Q: The target is an ABM domain-containing protein, with this sequence: MSGISKTVVSLQPGKMEEVTKFIDTQAHLVTELEGIIGFAVAVTGTDEVTIIGVYENTKSAEAASATVQKVFSEMAPLMAAPPDRGVYSGVWFGK

The starting binder is a nanobody, numbered sequentially along its chain: EVQLVESGGGLVQPGGSLRLSCAASGFTVNDYFVGWFRQAPGQEREFVALIRPGDGNTDYEDSAKGRFTISRDNAKNTVYLQMNSLKPEDTGVYFCAAWDMVPGSPRSSHYWGQGTQVTVSS

Predicted starting complex, target first:
Amino acid sequence: MSGISKTVVSLQPGKMEEVTKFIDTQAHLVTELEGIIGFAVAVTGTDEVTIIGVYENTKSAEAASATVQKVFSEMAPLMAAPPDRGVYSGVWFGK
Amino acid sequence: EVQLVESGGGLVQPGGSLRLSCAASGFTVNDYFVGWFRQAPGQEREFVALIRPGDGNTDYEDSAKGRFTISRDNAKNTVYLQMNSLKPEDTGVYFCAAWDMVPGSPRSSHYWGQGTQVTVSS
Repeated sequence: MSGISKTVVSLQPGKMEEVTKFIDTQAHLVTELEGIIGFAVAVTGTDEVTIIGVYENTKSAEAASATVQKVFSEMAPLMAAPPDRGVYSGVWFGK
Repeated sequence: EVQLVESGGGLVQPGGSLRLSCAASGFTVNDYFVGWFRQAPGQEREFVALIRPGDGNTDYEDSAKGRFTISRDNAKNTVYLQMNSLKPEDTGVYFCAAWDMVPGSPRSSHYWGQGTQVTVSS
């Protein structure tokens, strides 16, 4: 079973462009997180993004929280609420 | 039981000062991000300031820079927001929030206080 993280981030109004530029600078996390397979960022509302991480197992997804915490500390002035993160067991299908 | 209790709000004239307190119980504030958010009637809640776990580094929204100071007293398990040079635009309900992302945890935790009213008017 793979580990799947879901992190929902509510944004201050008008901050979507700034947040997406910041997230683009974080692409290197794919190569740095133990057990990471990949991640995706979806715009899930006018002022909301959802970040999905796919990991080899739930333990790796849970261990990634320290790095995720650092990223969110840099995003904090752009947020309207604390981030909401959960880790789930699941499957994913790549090409 | 986890609680965040805000206090120190009130009515103040433009240019005045207030000090808000966020007293925490059920967890250690030094282990959490602690932030202040405010909401004016009919508007969305907006970020004001935060203090980071451990090192105590801080961040502020643009209009608060130079006027507001967030600080932490670990012995009292309390976070403060010193607000100086208050403007009518600062009027709103101020909420304290705390959150973490503990390594090894399947879910983040976050908590909100009930809010304290700040009114800036002559």

A: All structures and binding outcomes here are computed from models of the complex, not measured.

Q: What happens when the binder takes Arg107 to Gly and His110 to Leu?

A: Both sit in the CDR3 loop. Arg107 forms a salt bridge with the target's Asp84 and a hydrogen bond with its Tyr88, while His110 rests on its Pro82. The candidate is predicted to bind more weakly, so the starting design stays as the parent. No reliable binding arrangement emerges. Glycine cannot replace arginine's charge pairing, a likely cost, though Leu110 may contribute.

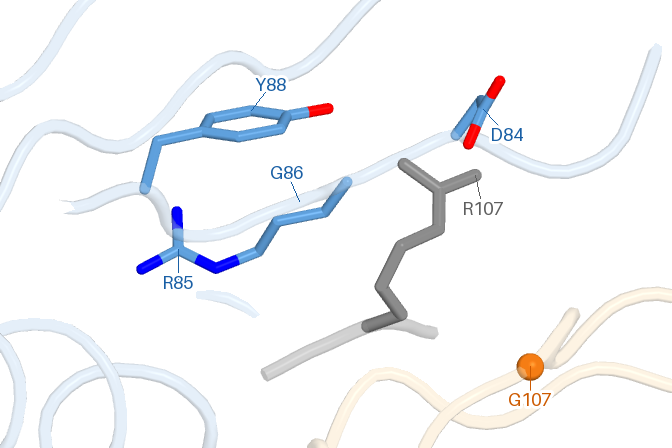
Arg107 to Gly, overlaid on the parent's pose, with the old residue gray, the new one orange, and target Asp84, Arg85 and Tyr88 blue. Here and below, any dashes link polar atoms that lie close in one sampled model; the text counts only contacts that most of the models share.

Q: What about Ser108 to Leu?

A: This CDR3 serine hydrogen-bonds to the backbone of target Arg85 through both its own backbone and its hydroxyl. Predicted binding weakens, and the model cannot place the binder with confidence. Leucine has no hydroxyl and is probably too bulky so close to the target's strand.

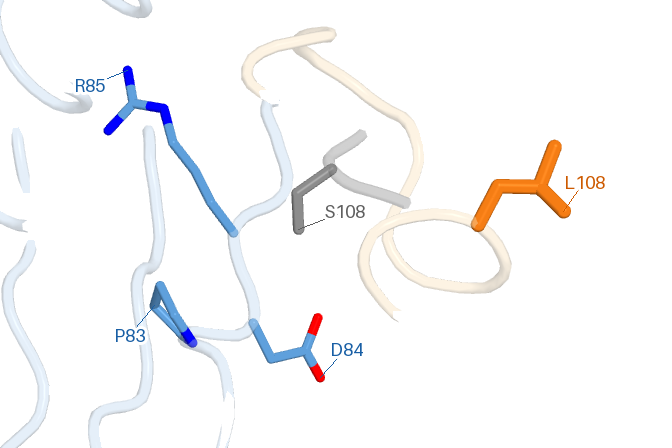
Ser108 to Leu, overlaid on the parent's pose beside target Pro83, Asp84 and Arg85.

Q: And Asp100 to Gln, also in CDR3?

A: Asp100 only grazes Gln69 on the target's helix. This candidate is predicted to bind more tightly and becomes the parent. Gln100 makes just as little contact, but its neighbour Met101 gains a backbone hydrogen bond to target Gln69. The benefit may be indirect, with removal of the charge letting the loop settle against the helix.

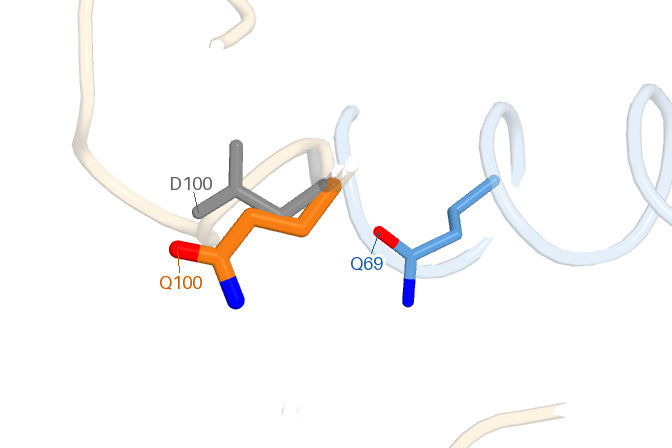
Asp100 to Gln, near target Gln69.

Q: How does Met101 to Leu fare with Pro103 to Thr?

A: The binder's Met101 nestles among target Val68, Gln69, Phe72, Pro83 and Arg85, and its Pro103 lies on target Ala66. The pair is predicted to bind more weakly and is dropped. Its contacts are uncertain. Branched leucine may fit the pocket less well than flexible methionine, or losing proline may loosen the loop.

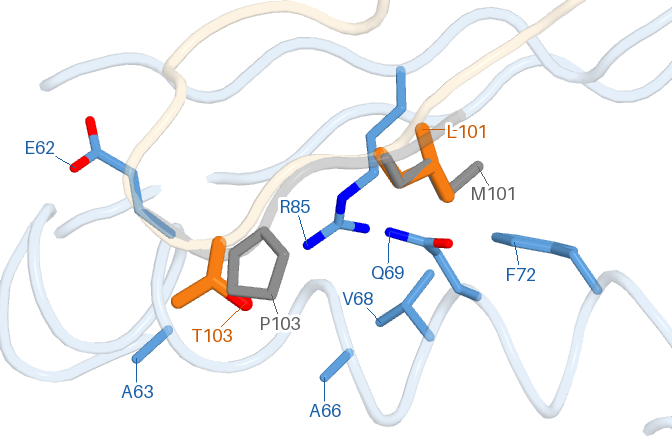
Met101 to Leu and Pro103 to Thr, with target Ala66, Val68, Gln69, Phe72 and Arg85.

Q: What comes of Trp99 to Val with Pro106 to His?

A: Trp99 covers the target's Pro82 and Pro83. Pro106 leans on target Glu62 and shares a backbone hydrogen bond with target Val87. Binding is predicted to be far weaker, with no dependable pose. Valine offers the prolines much less surface than tryptophan, and histidine may disturb the loop where it meets the strand, but the effects cannot be separated.

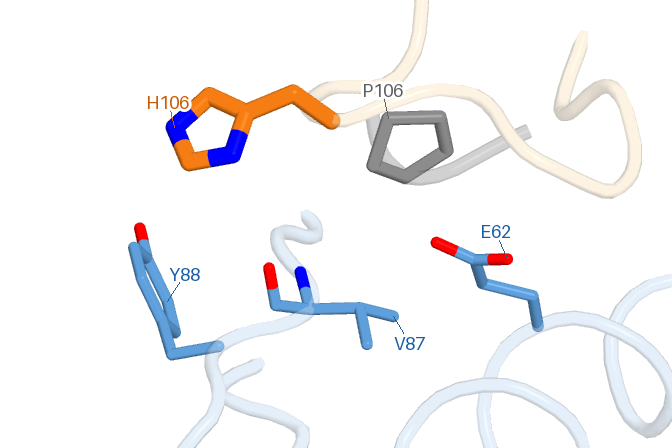
Pro106 to His, near target Glu62, Val87 and Tyr88.

Q: Suppose the substitutions are Pro106 to Ile and His110 to Lys?

A: In the parent, Pro106 meets target Glu62 and Val87, and His110 meets target Pro82. This candidate is expected to bind far more weakly, and its position on the target is unresolved. Isoleucine branches close to the backbone and might distort the loop, while charged lysine may be a poor partner for a nonpolar proline ring.

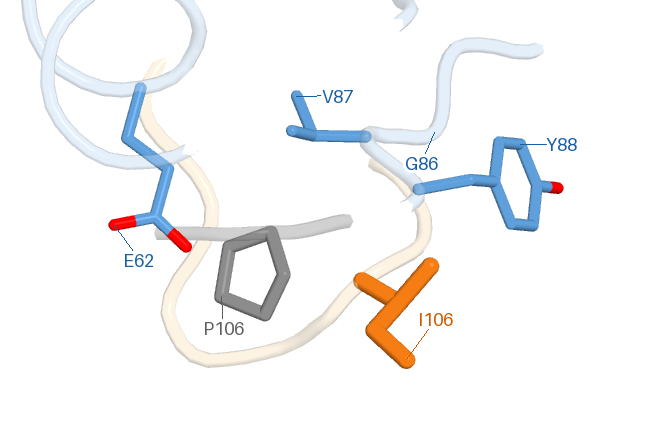
Pro106 to Ile, with target Glu62, Gly86, Val87 and Tyr88.

Q: What about Val102 to Ser with His110 to Thr?

A: Val102 only brushes target Ser65, and His110 sits against target Pro82. Tighter binding is predicted, so both substitutions join Gln100 in the parent. Ser102 lightly touches target Glu62 and Ser65, and Thr110 keeps the Pro82 contact. The binder's Ala97 and Trp99 ease away from target Pro82 and Pro83, respectively. Serine may suit its polar surroundings better than valine, but the contacts do not explain the gain.

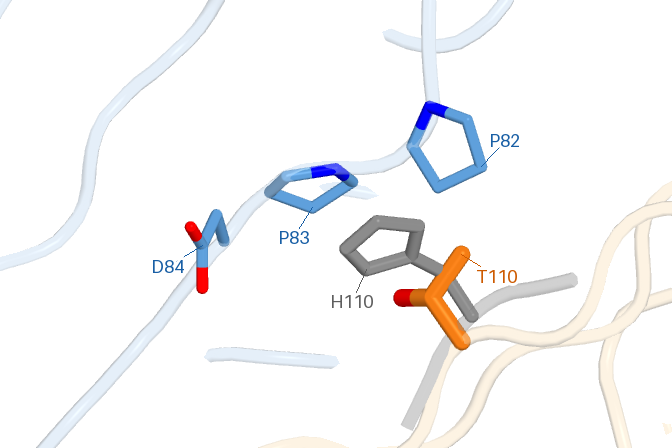
His110 to Thr, beside target Pro82, Pro83 and Asp84.

Q: How do Trp99 to Ile and Pro106 to Val compare with that parent?

A: There, Trp99 rests on target Pro82, while Pro106 still engages target Glu62 and Val87. The candidate is predicted to bind far more weakly, and no trustworthy complex results. Both replacements are hydrophobic, which suggests that shape matters at one or both positions and that a greasy side chain is not enough.

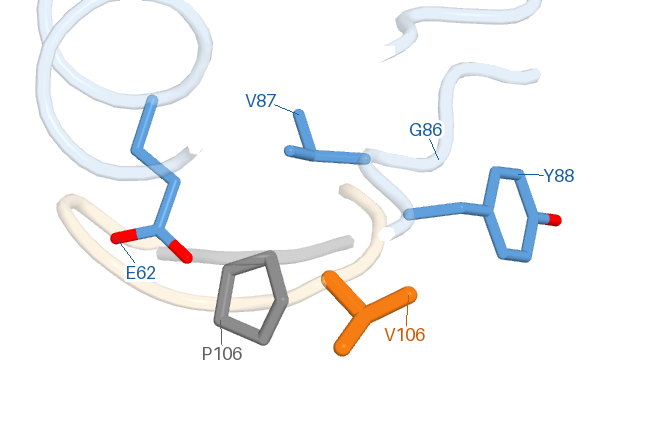
Pro106 to Val, overlaid on the parent's pose near target Glu62, Val87 and Tyr88.

Q: In CDR2, what does Leu50 to Thr do?

A: Leu50 makes only glancing contact with target Ala76 in this parent. The substitution weakens predicted binding, so leucine stays. Thr50 skims the same alanine, leaving no clear explanation in the contacts. A smaller, more polar side chain may cover this nonpolar spot less well.

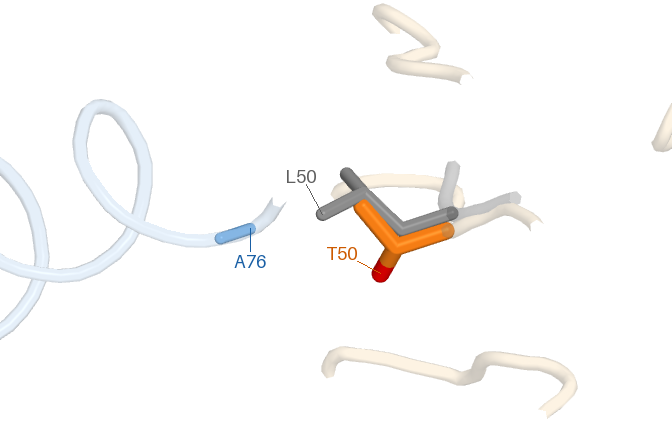
Leu50 to Thr, next to target Ala76.

Q: And Met101 to Phe together with Pro103 to Ser?

A: Met101 fills its pocket between the target's helix and strand, now reaching target Ser65 too, and Pro103 contacts target Ala66. The candidate is predicted to bind more weakly. Phe101 retains methionine's partners, but Ser103 leaves Ala66 and just brushes target Glu62 and Ser65. Binder Trp99 regains target Pro83, while binder Arg52 loses its bond to the backbone of target Ser73, and Pro106 slips off target Glu62. Either the larger ring or the missing proline could be shifting the binder.

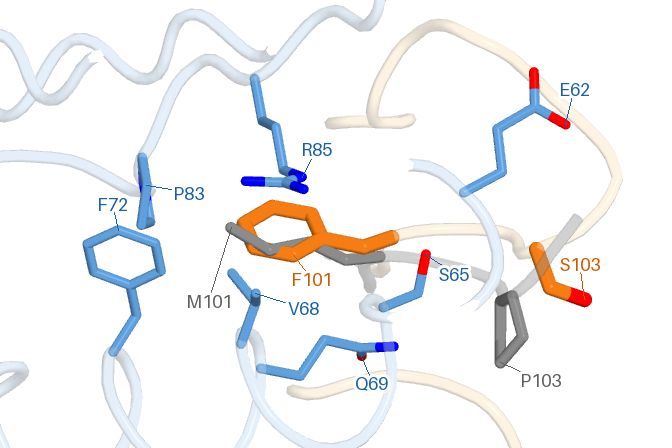
Met101 to Phe and Pro103 to Ser, among target Glu62, Ser65, Val68, Gln69, Phe72, Pro83 and Arg85.

Q: What happens with Ser105 to Tyr alone?

A: This CDR3 serine lies at the fringe of target Glu62 and Ser65. Predicted binding is far weaker, and the binder finds no well-defined placement. A position with little contact can still be restrictive: a large ring probably crowds the helix or forces the loop into another shape.

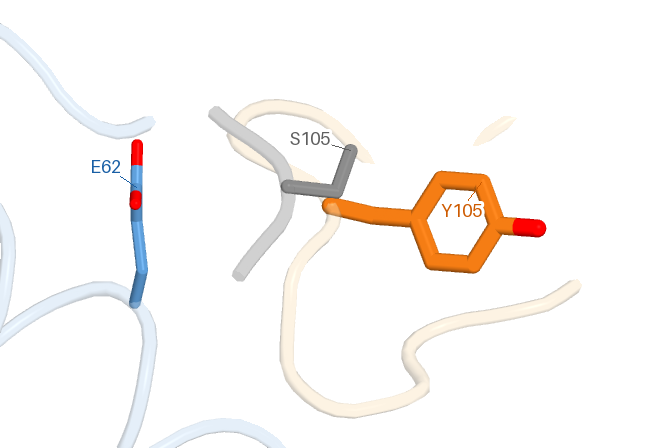
Ser105 to Tyr, near target Glu62.

Q: What about Arg52 to Asn with Ser102 to Gly?

A: Arg52 reaches from CDR2 to hydrogen-bond with the backbone of target Ser73, and Ser102 skims target Glu62 and Ser65. Together the substitutions are predicted to weaken binding. Asn52 scarcely reaches Ser73, and Gly102 grazes only Ser65. Although binder Trp99 picks up target Pro83, Met101 loses its bond to target Gln69, and Gly104 and Pro106 both release target Glu62. Asparagine is probably too short, and glycine may leave CDR3 too flexible.

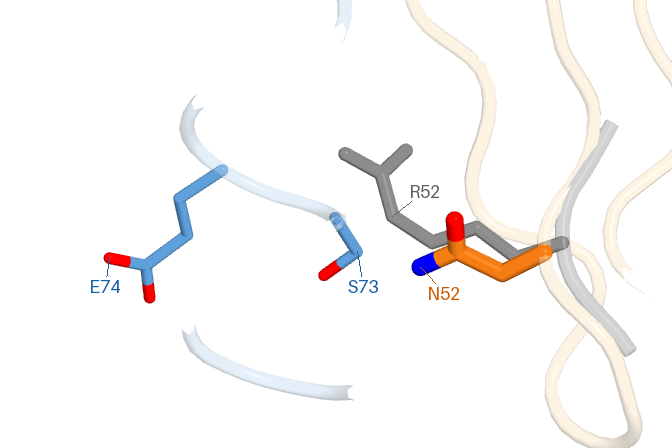
Arg52 to Asn, with target Ser73 and Glu74.

Q: How does Phe33 to Ser do alongside Thr110 to Phe?

A: Phe33, in CDR1, lies across Gln69 and Ser73 of the target's helix, and Thr110 touches target Pro82. This candidate is predicted to bind far more weakly, with a pose too uncertain to read. Serine would remove a broad aromatic surface from the helix, a plausible cost, although added bulk at binder position 110 may share the blame.

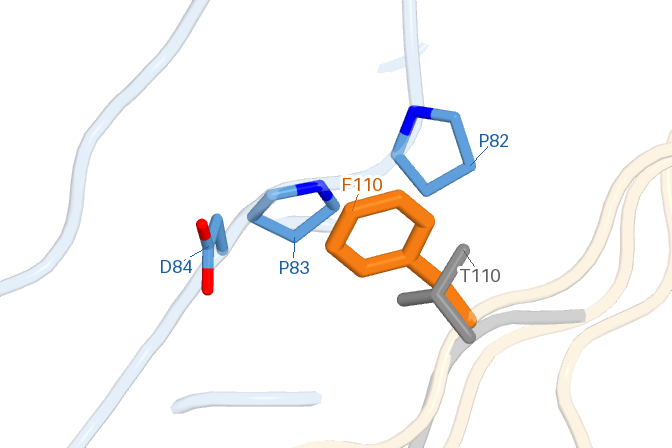
Thr110 to Phe, near target Pro82, Pro83 and Asp84.

Q: What if the binder takes Ser105 to Thr and Ser108 to Thr?

A: Ser105 sits lightly by target Glu62 and Ser65, while Ser108 both presses against target Arg85 and bonds to its backbone. The prediction is for weaker binding. Thr108 keeps the hydrogen bonds but loses the close packing, and Thr105 brushes only Glu62. Binder Pro106 also loses target Glu62, though Trp99 gains target Pro83. Even an extra methyl group seems awkward at one or both sites.

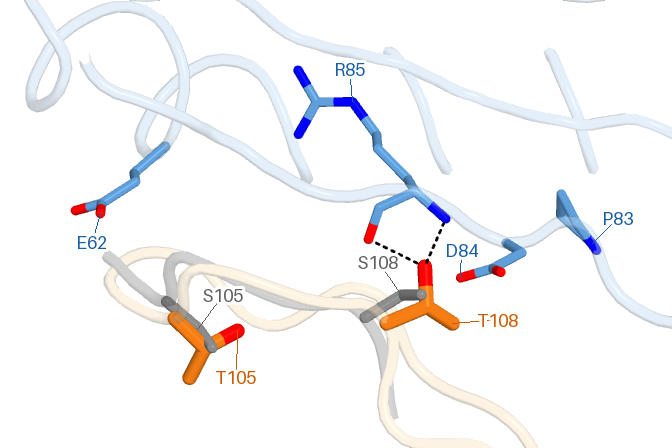
Ser105 to Thr and Ser108 to Thr, with target Glu62, Pro83, Asp84 and Arg85.

Q: And Asn57 to Ser with Ala97 to Tyr?

A: Asn57, in CDR2, has no consistent contact with the target, and Ala97, at the base of CDR3, hardly reaches target Pro82. The candidate is predicted to bind far more tightly, and both substitutions enter the parent. Ser57 remains out of steady contact, but Tyr97 packs against Pro82, and binder Trp99 adds target Gln69, Ser73 and Pro83. In exchange, framework Phe37 leaves Pro82, and binder Gly104 loses its backbone bond to target Glu62. The tyrosine may fill a gap and brace the tryptophan, though no candidate separates its effect from that of Ser57.

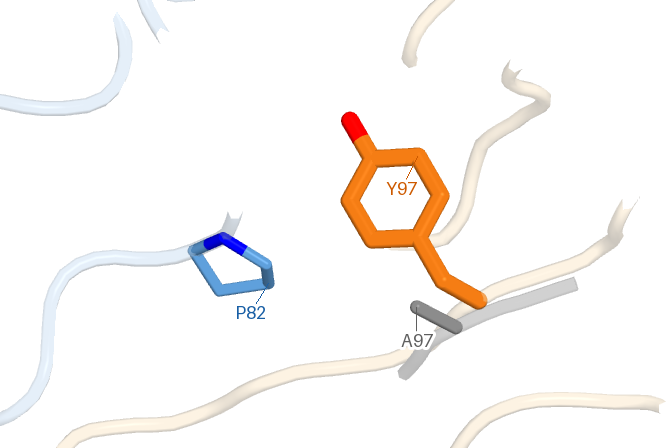
Ala97 to Tyr, beside target Pro82.

Q: What follows from Trp99 to Glu and Gly104 to Tyr?

A: Trp99 now spans target Gln69, Ser73, Pro82 and Pro83, while Gly104 just grazes target Glu62. Far weaker binding is predicted, without a credible docking arrangement. Glutamate would put a charge against the prolines in place of a broad ring, and tyrosine may not fit a turn that glycine allows.

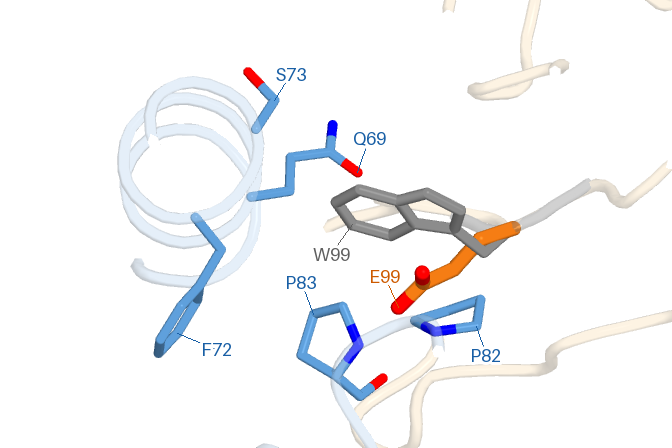
Trp99 to Glu, overlaid on the parent's pose among target Gln69, Phe72, Ser73, Pro82 and Pro83.

Q: How about Pro103 to Arg with Thr110 to Phe?

A: Pro103 rests on target Ala66, and Thr110 on target Pro82. This pair is predicted to bind more weakly. Arg103 finds no lasting partner, whereas Phe110 touches target Pro82 and Asp84. Binder Trp99 trades target Gln69 and Ser73 for Phe72. Binder Phe47 leaves target Ala76 and gains a backbone hydrogen bond to target Gln12, and binder Asp59 meets target Pro77. The binder appears to shift, and the new contacts probably do not repay those lost along the helix.

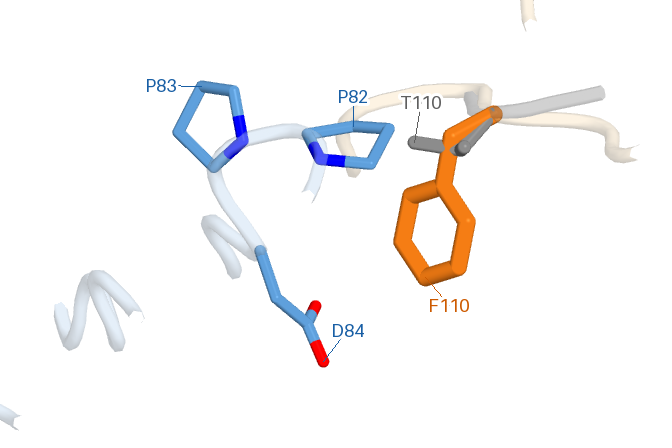
Thr110 to Phe, with target Pro82, Pro83 and Asp84.

Q: What do Pro103 to Tyr and Ser105 to Tyr do together?

A: Pro103 has its contact with target Ala66, and Ser105 faintly touches target Glu62. The candidate is expected to bind far more weakly. Neither tyrosine holds on to the target. Binder Asp59 gains target Pro77, but framework Arg45 loses its backbone bond to target Gln12, Trp99 loses target Ser73, and Met101 loses target Ser65. As with Tyr105 alone, this part of the loop seems ill suited to large rings.

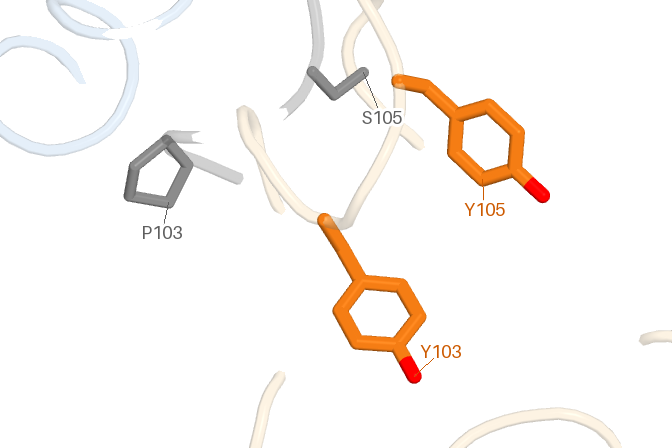
Pro103 to Tyr and Ser105 to Tyr, with the parent overlaid on the new pose and no target residue near enough to draw.

Q: And Met101 to Thr with Pro106 to Gln?

A: Met101 contacts target Ser65, Val68, Gln69, Phe72, Pro83 and Arg85, and Pro106 engages target Glu62 and Val87. Predicted binding is weaker, so the parent stands. Gln106 preserves both the Glu62 packing and the backbone bond to Val87, so these do not strictly require proline. Thr101 only touches Ser65 and hydrogen-bonds to Gln69. An underfilled pocket is a likely cost, though neither substitution appears alone.

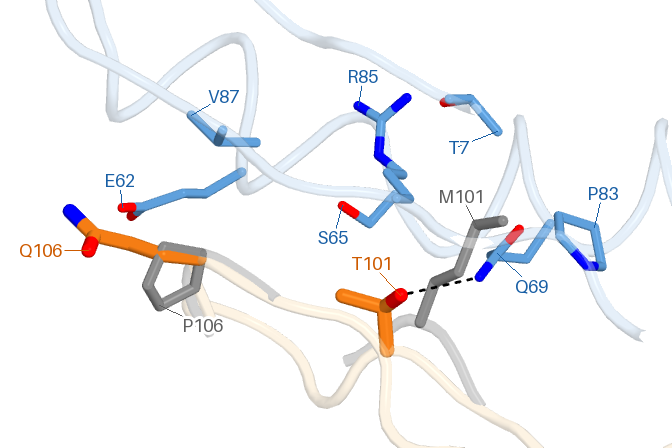
Met101 to Thr and Pro106 to Gln, with target Glu62, Ser65, Gln69, Pro83, Arg85 and Val87.

Q: Which design comes out best overall?

A: The one carrying Asn57 to Ser, Ala97 to Tyr, Asp100 to Gln, Val102 to Ser and His110 to Thr. It is predicted to bind far more tightly than the starting design, and its interface is modelled with confidence.

Its sequence is: EVQLVESGGGLVQPGGSLRLSCAASGFTVNDYFVGWFRQAPGQEREFVALIRPGDGSTDYEDSAKGRFTISRDNAKNTVYLQMNSLKPEDTGVYFCYAWQMSPGSPRSSTYWGQGTQVTVSS

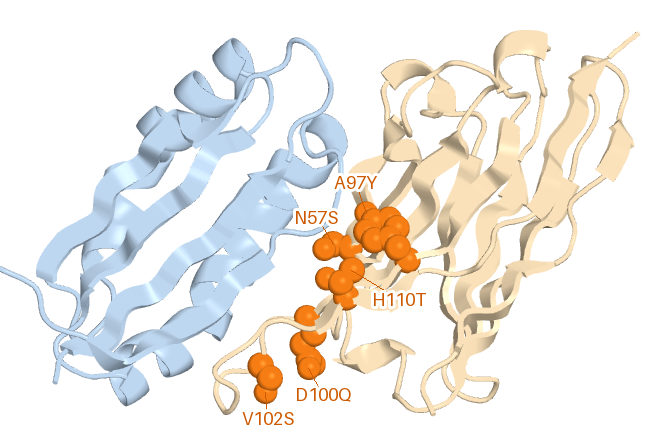
The whole final complex, with the target pale blue, the binder pale orange, and side chains that differ from the start as orange spheres.

Q: What does this target want from a binder?

A: The predictions favor aromatic cover for the target's loop from Ala80 to Pro83, supplied by the binder's Tyr97 and Trp99 and its framework residues Phe37 and Trp112. They also favor a long, flexible, nonpolar side chain at binder position 101, where methionine fills the pocket between helix and strand. Along the helix, the binder's Phe33, Phe47 and Pro103 provide packing, Arg52 has the reach to bond with target Ser73, and leucine is preferred to threonine at binder position 50.

The target's strand takes polar partners: backbone bonds from binder Pro106 and Ser108 to target Val87 and Arg85, a small hydroxyl side chain at 108, and Arg107 for target Asp84 and Tyr88. At the binder's margins, the predictions favor neutral Gln100 over aspartate, and Ser102 paired with Thr110.

They disfavor bulk at binder positions 105 and 108. Every candidate that replaces Phe33, Arg52, Trp99, Met101, Pro103, Pro106 or Arg107 is also predicted to bind more weakly, so those are best kept, although that evidence comes from paired substitutions.